Target, a bacterial DUF3052 domain-containing protein: MGTSQKSGDRPTGGKGPAGPAHDLEPGQVVQELGWDSDVDEDLREQIESAIEGELIEDSVDAVDVVVLWWRDDDGDVGDGLMDALTDLTDDGRIWLLTPKVGRDNYVDPADIAEAAATAGLAMTSTIAVSGDWSASKLVRTKGARR

Starting design, a 73-residue minibinder: NNEEESEEEARELYAELVEYFSENMEEIKDERNKKIFMGMFELMVKAKQAGLLDKEIVKLFKEMAERFLEALQ

Here is the predicted structure of the unmutated complex.
């Protein structure tokens, strides 16, 4: 790996361009959908710390970011994305969290990309979050922003 | 049989390559380079959707991704 990594980056729990929490700022409204007992509690705590607030479940007027947990046995991921779009602002984005490839209830990135396109979204990042979860950043495409 | 084993091996290689992209995406700090790397991932996904990812094609994508990351040294 040809990197310019300095010793200070590795392997810290410090701030880096990692995960959904690093895409967040204090005061943003983040809705959590699809919660179940298998979620990554450390990530949830990082998100709440980054926004300096709590994740919300309820429908509200304007959501800056939706964190959507989805497993293959939850159904069609496109249905989850439609739910996530309900209160999302024009400039908002979705972080879709799915079980990592190779695990039960894995969601194929090809299915995610297809469902996103149908919903007017584009996948702009895919990252490993933990030993159990992957995250896909989905943003509105042309004309989908208001 | 051999056909079923080959298809299963291709699925396993694809899964490994998906993980490779996701594990290395964060290591790329330059936004232009990250977009290029993400573009490789998107191309692989489109090839998968088109039914074009056999075992040999997946290996070519992996080599391309590996060489790209090496070039960023």
């Amino acid at each position: 790996m040809g990197t310019s990594q300095k010793s200070g980056d590795r392997p810290t729990g410090g701030k880096g361009p990692a995960g959904p929490a690093h895409d967040l700022e204090p005061g943003q409204v983040v809705q959590e959908l699809g919660w179940d007992s298998d979620v990554d509690e450390d990530l949830r705590e990082q998100i709440e710390s980054a926004i300096e607030g709590e994740l919300i479940e309820d429908s509200v007027d304007a959501v800056d970011v939706v964190v959507l947990w989805w497993r293959d046995d939850d159904g069609d991921v496109g249905d989850g994305l439609m739910d996530a779009l309900t209160d999302l602002t024009d400039d908002g984005r979705i972080w879709l969290l799915t079980p990592k490839v190779g695990r039960d209830n894995y969601v194929d990135p090809a299915d995610i990309a297809e469902a996103a396109a149908t919903a007017g979204l584009a996948m702009t990042s895919t990252i490993a979050v933990s030993g159990d979860w992957s995250a896909s950043k989905l943003v509105r495409t042309k004309g989908a922003r208001r | 049989n051999n056909e079923e084993e080959s298809e299963e091996e291709a699925r396993e290689l694809y899964a490994e390559l998906v993980e490779y992209f996701s594990e290395n995406m964060e290591e790329i700090k330059d936004e232009r380079n990250k977009k290029i790397f993400m573009g490789m991932f998107e191309l692989m996904v489109k090839a998968k959707q088109a039914g074009l990812l056999d075992k040999e094609i997946v290996k070519l994508f992996k080599e391309m991704a590996e060489r790209f990351l090496e070039a960023l040294q």

The site combines a target strand running from M123 to A128, the start of a helix at P109 and A110, and loop residues that include V101 and the acidic D108. The binder meets it with helices 1 and 2, while helix 3 makes no steady contact. All structures and outcomes here are computed by a prediction model, not measured, and real binding may differ.

Each candidate is made from the template, meaning the best design so far, and is compared with it.

## Candidate 1: position 41

The verdict on F to Y at position 41 is essentially unchanged predicted binding. In helix 2, the binder's F41 rests against target P109 and T126. Tyrosine keeps T126 and loses P109. Elsewhere, binder Y14 picks up target V101, and binder E26 leaves target A18. The added hydroxyl appears to be tolerated without bringing a benefit, so the template keeps F41.

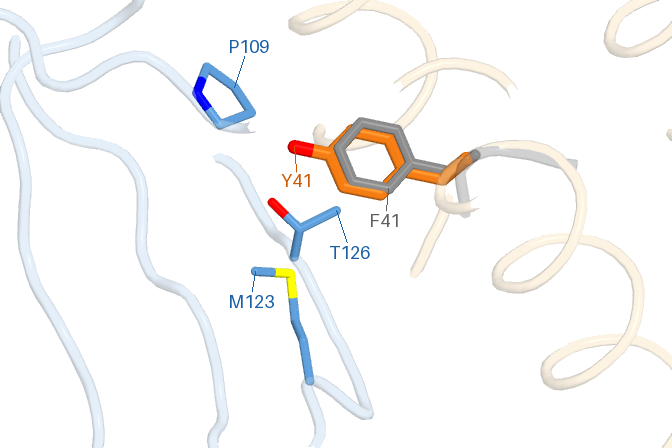
F to Y at position 41 with target P109, M123 and T126, showing the old side chain in gray, the new one in orange and target residues in blue. Throughout, dashed lines are the polar contacts of just the one model drawn; some don't hold up in repeat predictions, and the text doesn't count them.

## Candidate 2: positions 29 and 70

Summary for K to H at position 29 with E to F at position 70: a predicted setback. The binder's loop residue K29 lies against target P17, whereas histidine hydrogen-bonds to target K15. Binder S22 also gains a hydrogen bond to target T126. Position 70, in helix 3, has no steady target contact with either side chain. The new hydrogen bonds evidently do not offset whatever is lost, and the cost cannot be assigned to one substitution. Neither is kept.

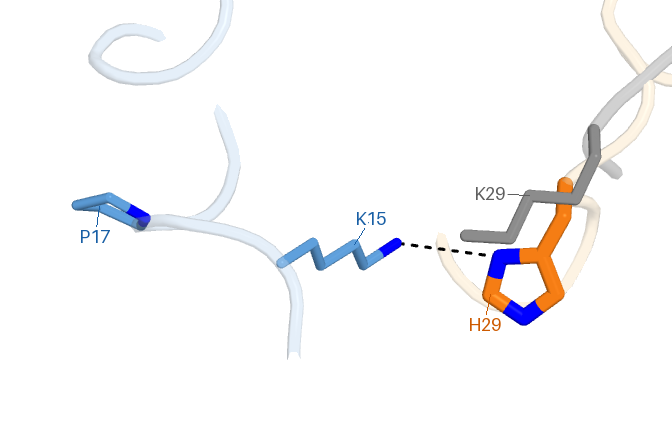
K to H at position 29, with target K15 and P17.

## Candidate 3: position 69

A quick pass on L to S at position 69 suggests no real change in predicted binding. This helix 3 position makes no lasting contact with the target before or after, which fits the indifference to a smaller, polar side chain. The template stays as it is.

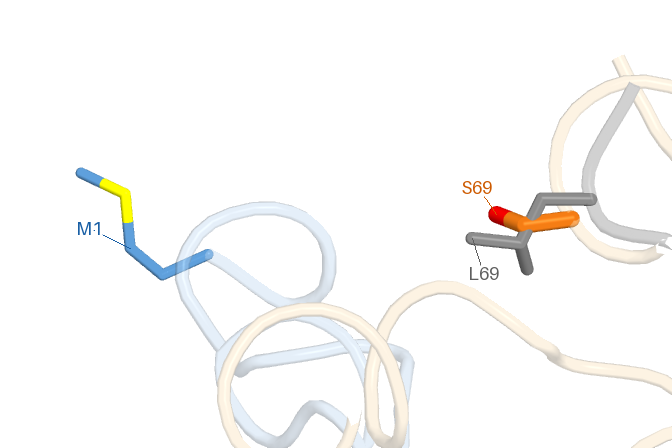
L to S at position 69, with target M1.

## Candidate 4: positions 15 and 69

With A to E at position 15 and L to F at position 69 in place, the binder is predicted to bind much worse. The model cannot place it confidently on the target, so there are no new contacts to read. In the template, A15 of helix 1 touches target V101, a nonpolar neighbor that would plausibly disfavor a carboxylate. Position 69 has accepted serine, but a bulky ring is a different demand, and either substitution could contribute. Both are dropped.

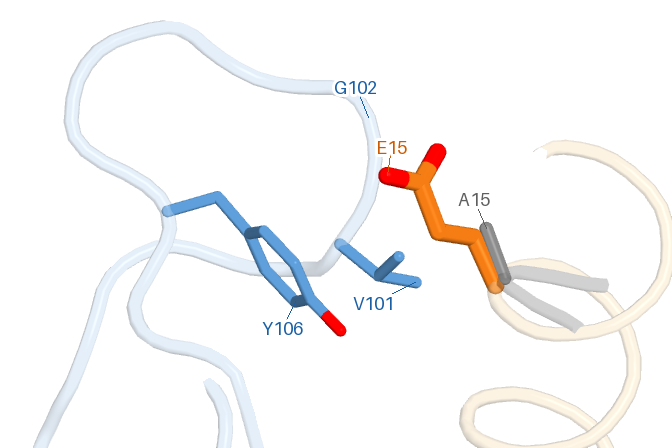
A to E at position 15, laid onto the template's pose, with target V101, G102 and Y106.

## Candidate 5: position 14

Within the binder, changing Y to I at position 14 sharply decreases predicted affinity. Y14, in helix 1, both packs against target D108 and hydrogen-bonds to it. Isoleucine is shorter and has no hydroxyl to offer the aspartate, and no reliable binding position emerges. The tyrosine is probably an anchor, though its ring and hydroxyl are not tested separately. Y14 stays.

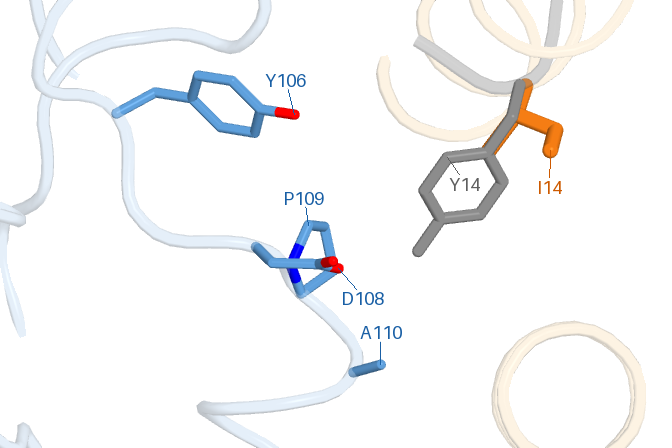
Y to I at position 14, with target Y106, D108, P109 and A110.

## Candidate 6: position 72

Here L to S at position 72 is examined. Modelled binding is greatly diminished, and the binder's placement becomes uncertain. L72 sits near the end of helix 3 without steady target contact, so the interface does not explain this result. The leucine may help hold the binder's own helices together. It remains in the template.

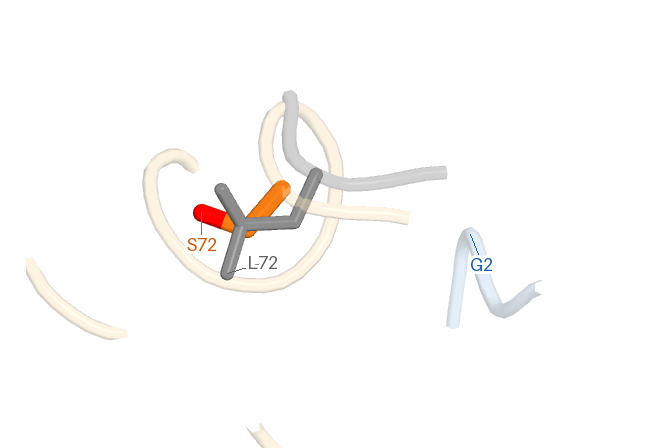
L to S at position 72, laid onto the template's pose, with target G2.

## Candidate 7: positions 22 and 38

The verdict on S to L at position 22 with M to N at position 38 is strongly reduced predicted binding. Both positions face the target strand. Binder S22, in helix 1, contacts target I127 and A128 and forms a backbone-to-backbone hydrogen bond with A128. Binder M38, in helix 2, lies along target M123, T124, S125 and T126.

The candidate has no dependable docked arrangement. Short, polar asparagine is unlikely to cover the same stretch as methionine, and branched leucine may fit poorly beside the strand, but their effects cannot be separated. The template takes neither.

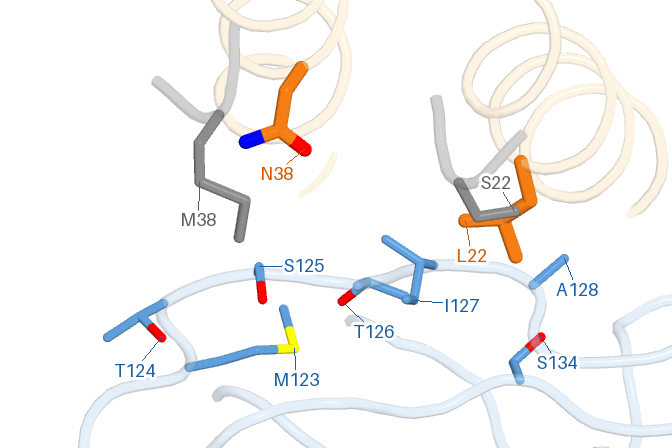
S to L at position 22 and M to N at position 38, with target M123 through A128 and S134.

## Candidate 8: positions 70 and 72

Summary for E to L at position 70 with L to Q at position 72: a large predicted setback. Neither helix 3 residue holds a contact with the target in the template, yet the model no longer settles on a complex. As in candidate 6, a polar residue replaces L72, which is consistent with a structural role for that leucine. Position 70 may contribute too. Both substitutions are discarded.

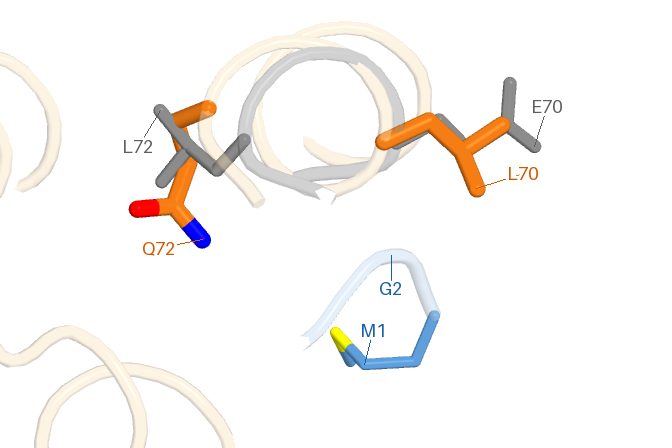
E to L at position 70 and L to Q at position 72, laid onto the template's pose, with target M1 and G2.

## Candidate 9: position 23

On a quick pass, E to M at position 23 seems to hurt predicted binding badly. Binder E23, in helix 1, only grazes target K100 and A128, and such light contact hardly accounts for the loss of a trustworthy binding position. One possibility is that a negative charge near K100 helps even without a steady salt bridge. The template keeps E23.

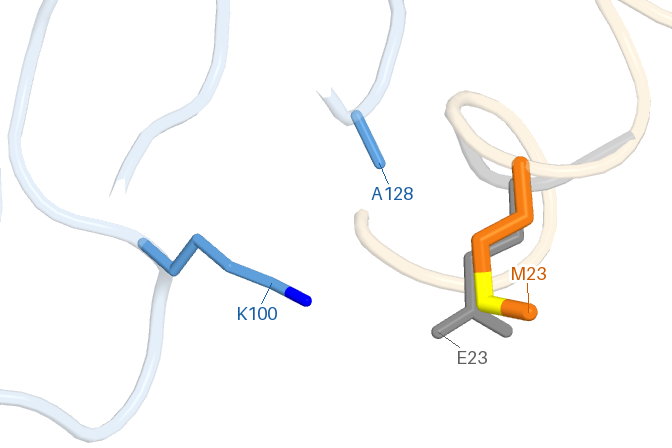
E to M at position 23, laid onto the template's pose, with target K100 and A128.

## Candidate 10: positions 26 and 48

With E to G at position 26 and K to G at position 48, the binder is expected to bind far worse. Binder E26, in helix 1, packs against target A18 and I127, while binder K48, in helix 2, forms a salt bridge with target D108. Glycine removes both side chains and tends to destabilize helices, and the docking becomes unreliable. Lost contacts or looser helices at either position could be responsible. Neither substitution is carried forward.

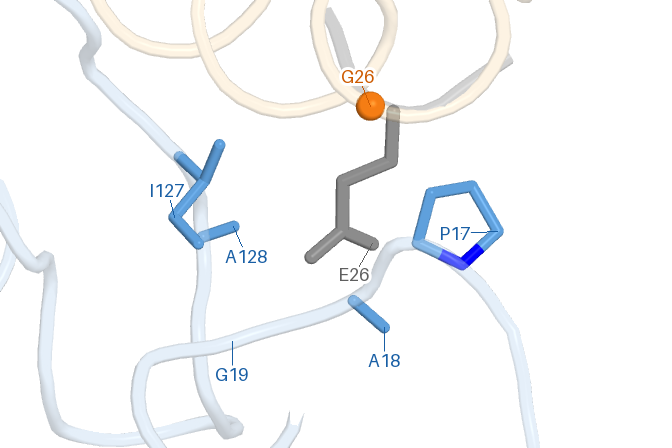
E to G at position 26, laid onto the template's pose, with target P17, A18, G19, I127 and A128.

## Candidate 11: position 22

Within the binder, changing S to Q at position 22 greatly increases predicted affinity. Glutamine preserves the serine's packing on target I127 and A128, along with the backbone hydrogen bond to A128. It also reaches target T126, packing against it and forming a hydrogen bond.

A longer side chain with a polar tip seems well suited to this strand, where a threonine sits next to nonpolar residues. The leucine in candidate 7 could offer no such side-chain bond, although that candidate also lacks M38. The hydrogen bond may not be the whole explanation, since serine makes one to T126 in the poorer candidate 2. This candidate becomes the template, with Q22 carried forward.

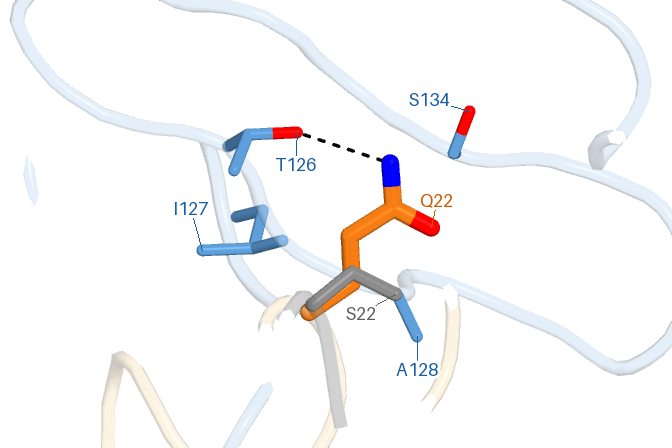
S to Q at position 22, with target T126, I127, A128 and S134.

## Candidate 12: positions 15 and 49

Here A to L at position 15 and Q to S at position 49 are examined together. Modelled binding is enhanced. Where binder A15 touches only target V101, leucine extends to target Y106 as well. In helix 2, binder Q49 packs against target A110 and hydrogen-bonds to its backbone, whereas serine merely brushes target A110 and E114.

Wider nonpolar packing at position 15 is a plausible source of the gain, given that position 49 loses contact, but neither substitution is tested alone. L15 and S49 both join Q22 in the new template.

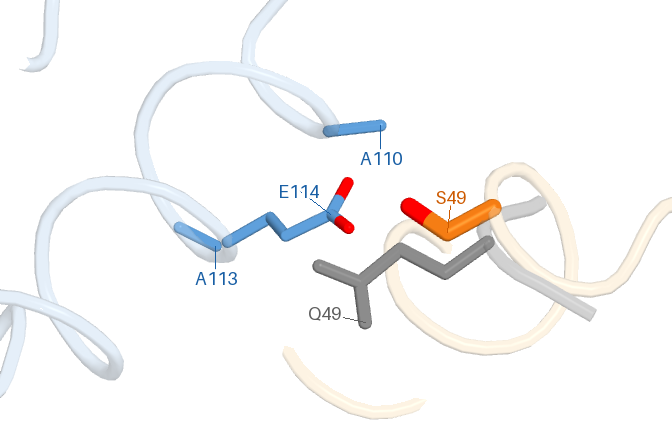
Q to S at position 49, with target A110, A113 and E114.

## Candidate 13: positions 15 and 21

The verdict on L to D at position 15 with F to L at position 21 is reduced predicted binding. Aspartate still touches target V101 but gives up Y106. Binder F21, also in helix 1, has a faint contact with target T126 that leucine does not maintain. Binder E19 gains packing on target V101, while binder Q22 loses its packing on target A128 and binder E26 loses a hydrogen bond to the backbone of target G19.

An acidic residue at position 15 again accompanies a decline, as in candidate 4, suggesting a preference for nonpolar side chains. Both cases include a second substitution, however. The template is unchanged.

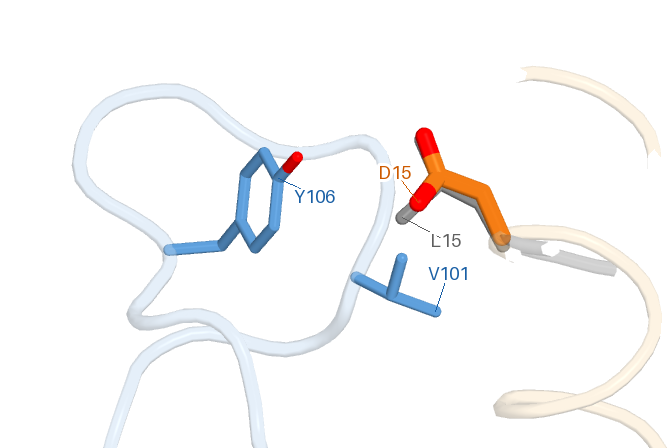
L to D at position 15, with target V101 and Y106.

## Candidate 14: position 23

Summary for E to D at position 23: a neutral change in predicted binding. In this template, binder E23 only skims target A128. Aspartate forms a salt bridge with target K100, as does binder E19, but binder E26 loses its bond to the target G19 backbone. These changes may cancel, or the salt bridges may add little. Set beside the methionine result, this suggests that keeping the acid matters more than its length. E23 stays.

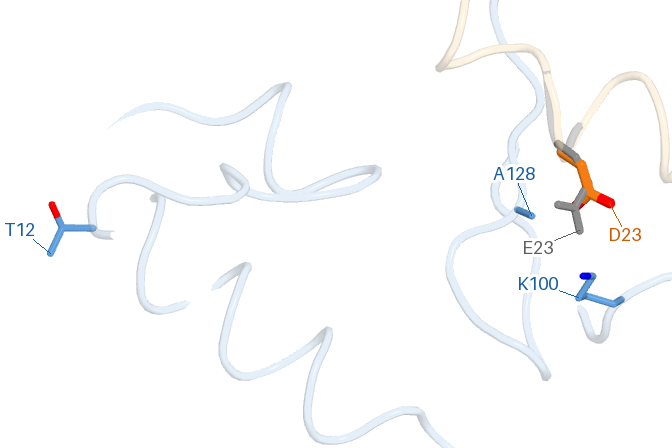
E to D at position 23, with target T12, K100 and A128.

## Candidate 15: positions 11 and 41

On a quick pass, R to E at position 11 with F to M at position 41 seems to hurt predicted binding. Binder R11, in helix 1, lightly touches target Y106, and glutamate there puts a negative charge near the acidic target D108. Binder F41 now packs against target P109, M123 and T126, and methionine loses M123. Binder Y14 gains a hydrogen bond to the backbone of target A110.

Charge repulsion and the missing aromatic ring are both reasonable explanations, and this pair does not distinguish them. Neither substitution is retained.

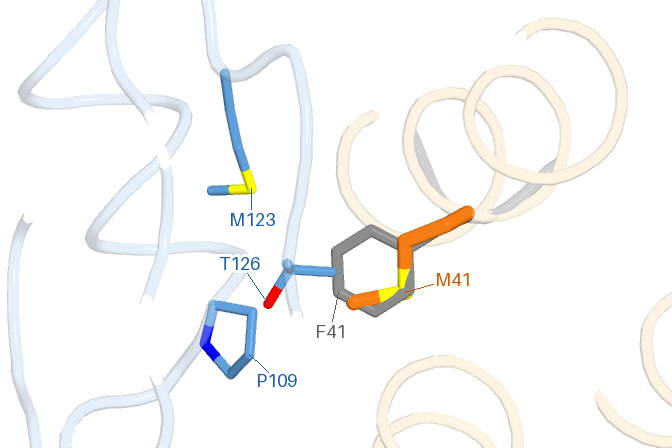
F to M at position 41, with target P109, M123 and T126.

## Candidate 16: position 11

With R to K at position 11 in place, the binder is expected to bind about the same. Lysine keeps the marginal contact with target Y106 and the positive charge. Arginine's particular shape therefore seems unnecessary, and the result is compatible with charge mattering near target D108. The template retains R11.

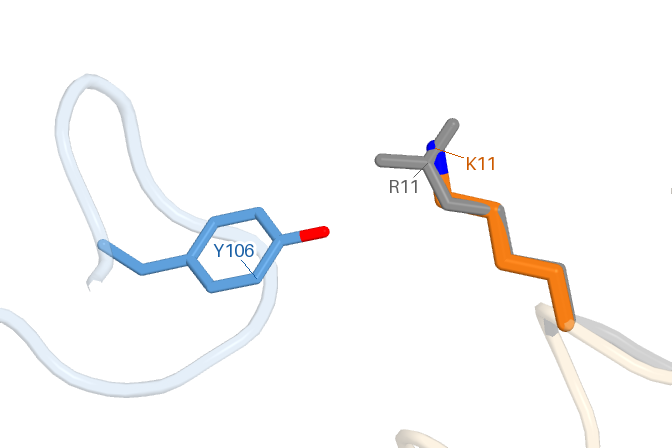
R to K at position 11, with target Y106.

## Candidate 17: position 36

Within the binder, changing I to T at position 36 does not appreciably alter predicted affinity. Neither side chain at this helix 2 position engages the target steadily. Binder E26 again loses its hydrogen bond to the target G19 backbone, which suggests that this bond contributes little. The substitution is not adopted.

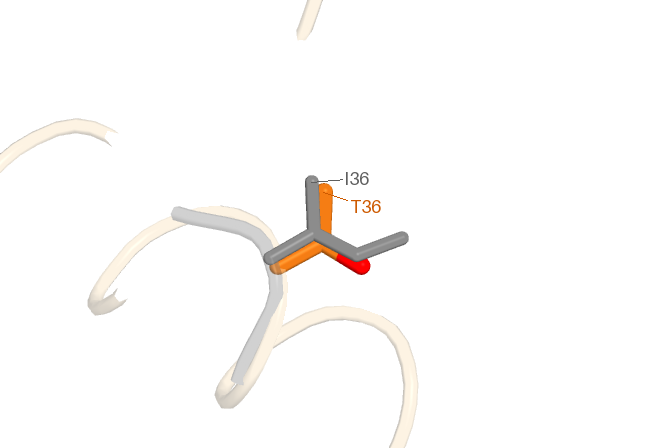
I to T at position 36, with no target residue close enough to be drawn.

## The final design

The best design overall is candidate 12: NNEEESEEEARELYLELVEYFQENMEEIKDERNKKIFMGMFELMVKAKSAGLLDKEIVKLFKEMAERFLEALQ

It carries A to L at position 15, S to Q at position 22 and Q to S at position 49. Its predicted binding is far better than that of the starting design, and its interface is modelled with confidence.

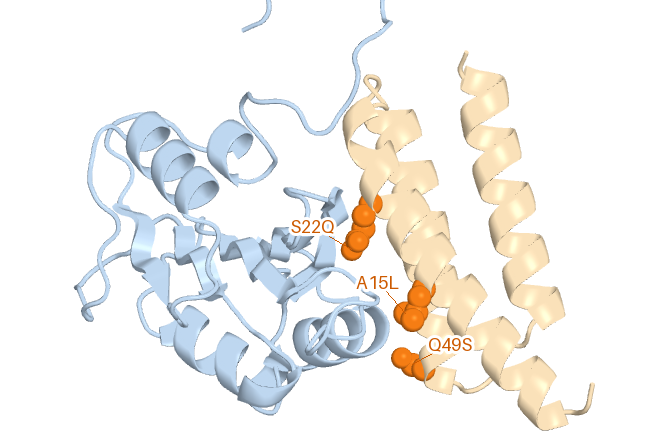
The whole final complex, with the target in pale blue, the binder in pale orange and the side chains that differ from the start as orange spheres.

## What the target favors

Along the target strand, the predictions favor a long, polar side chain at binder position 22. Glutamine there bonds to target T126 while packing on T126, I127 and A128, and it is the only substitution that improves predicted binding when tested alone. Binder M25, E26, M38 and F41 also cover the strand. Position 41 accepts either phenylalanine or tyrosine, while the case for M38 and E26 rests on their contacts and on paired substitutions.

Around target D108, the predictions favor tyrosine at binder position 14 and are consistent with keeping the K48 salt bridge and a positive residue at position 11. Nonpolar side chains suit the neighboring surface, with binder L15 on target V101 and Y106, binder V18 on target V101 and P109, and binder V45 on target P109 and A110. Binder position 23, near target K100, appears to prefer an acid of either length.

The clearest substitutions to avoid, each costly on its own in the predictions, are isoleucine at binder position 14, methionine at 23 and serine at 72, even though position 72 lies off the interface. Acids at positions 11 and 15, glycines at 26 and 48, and leucine at 22 with asparagine at 38 also look unfavorable, though all are seen only in pairs.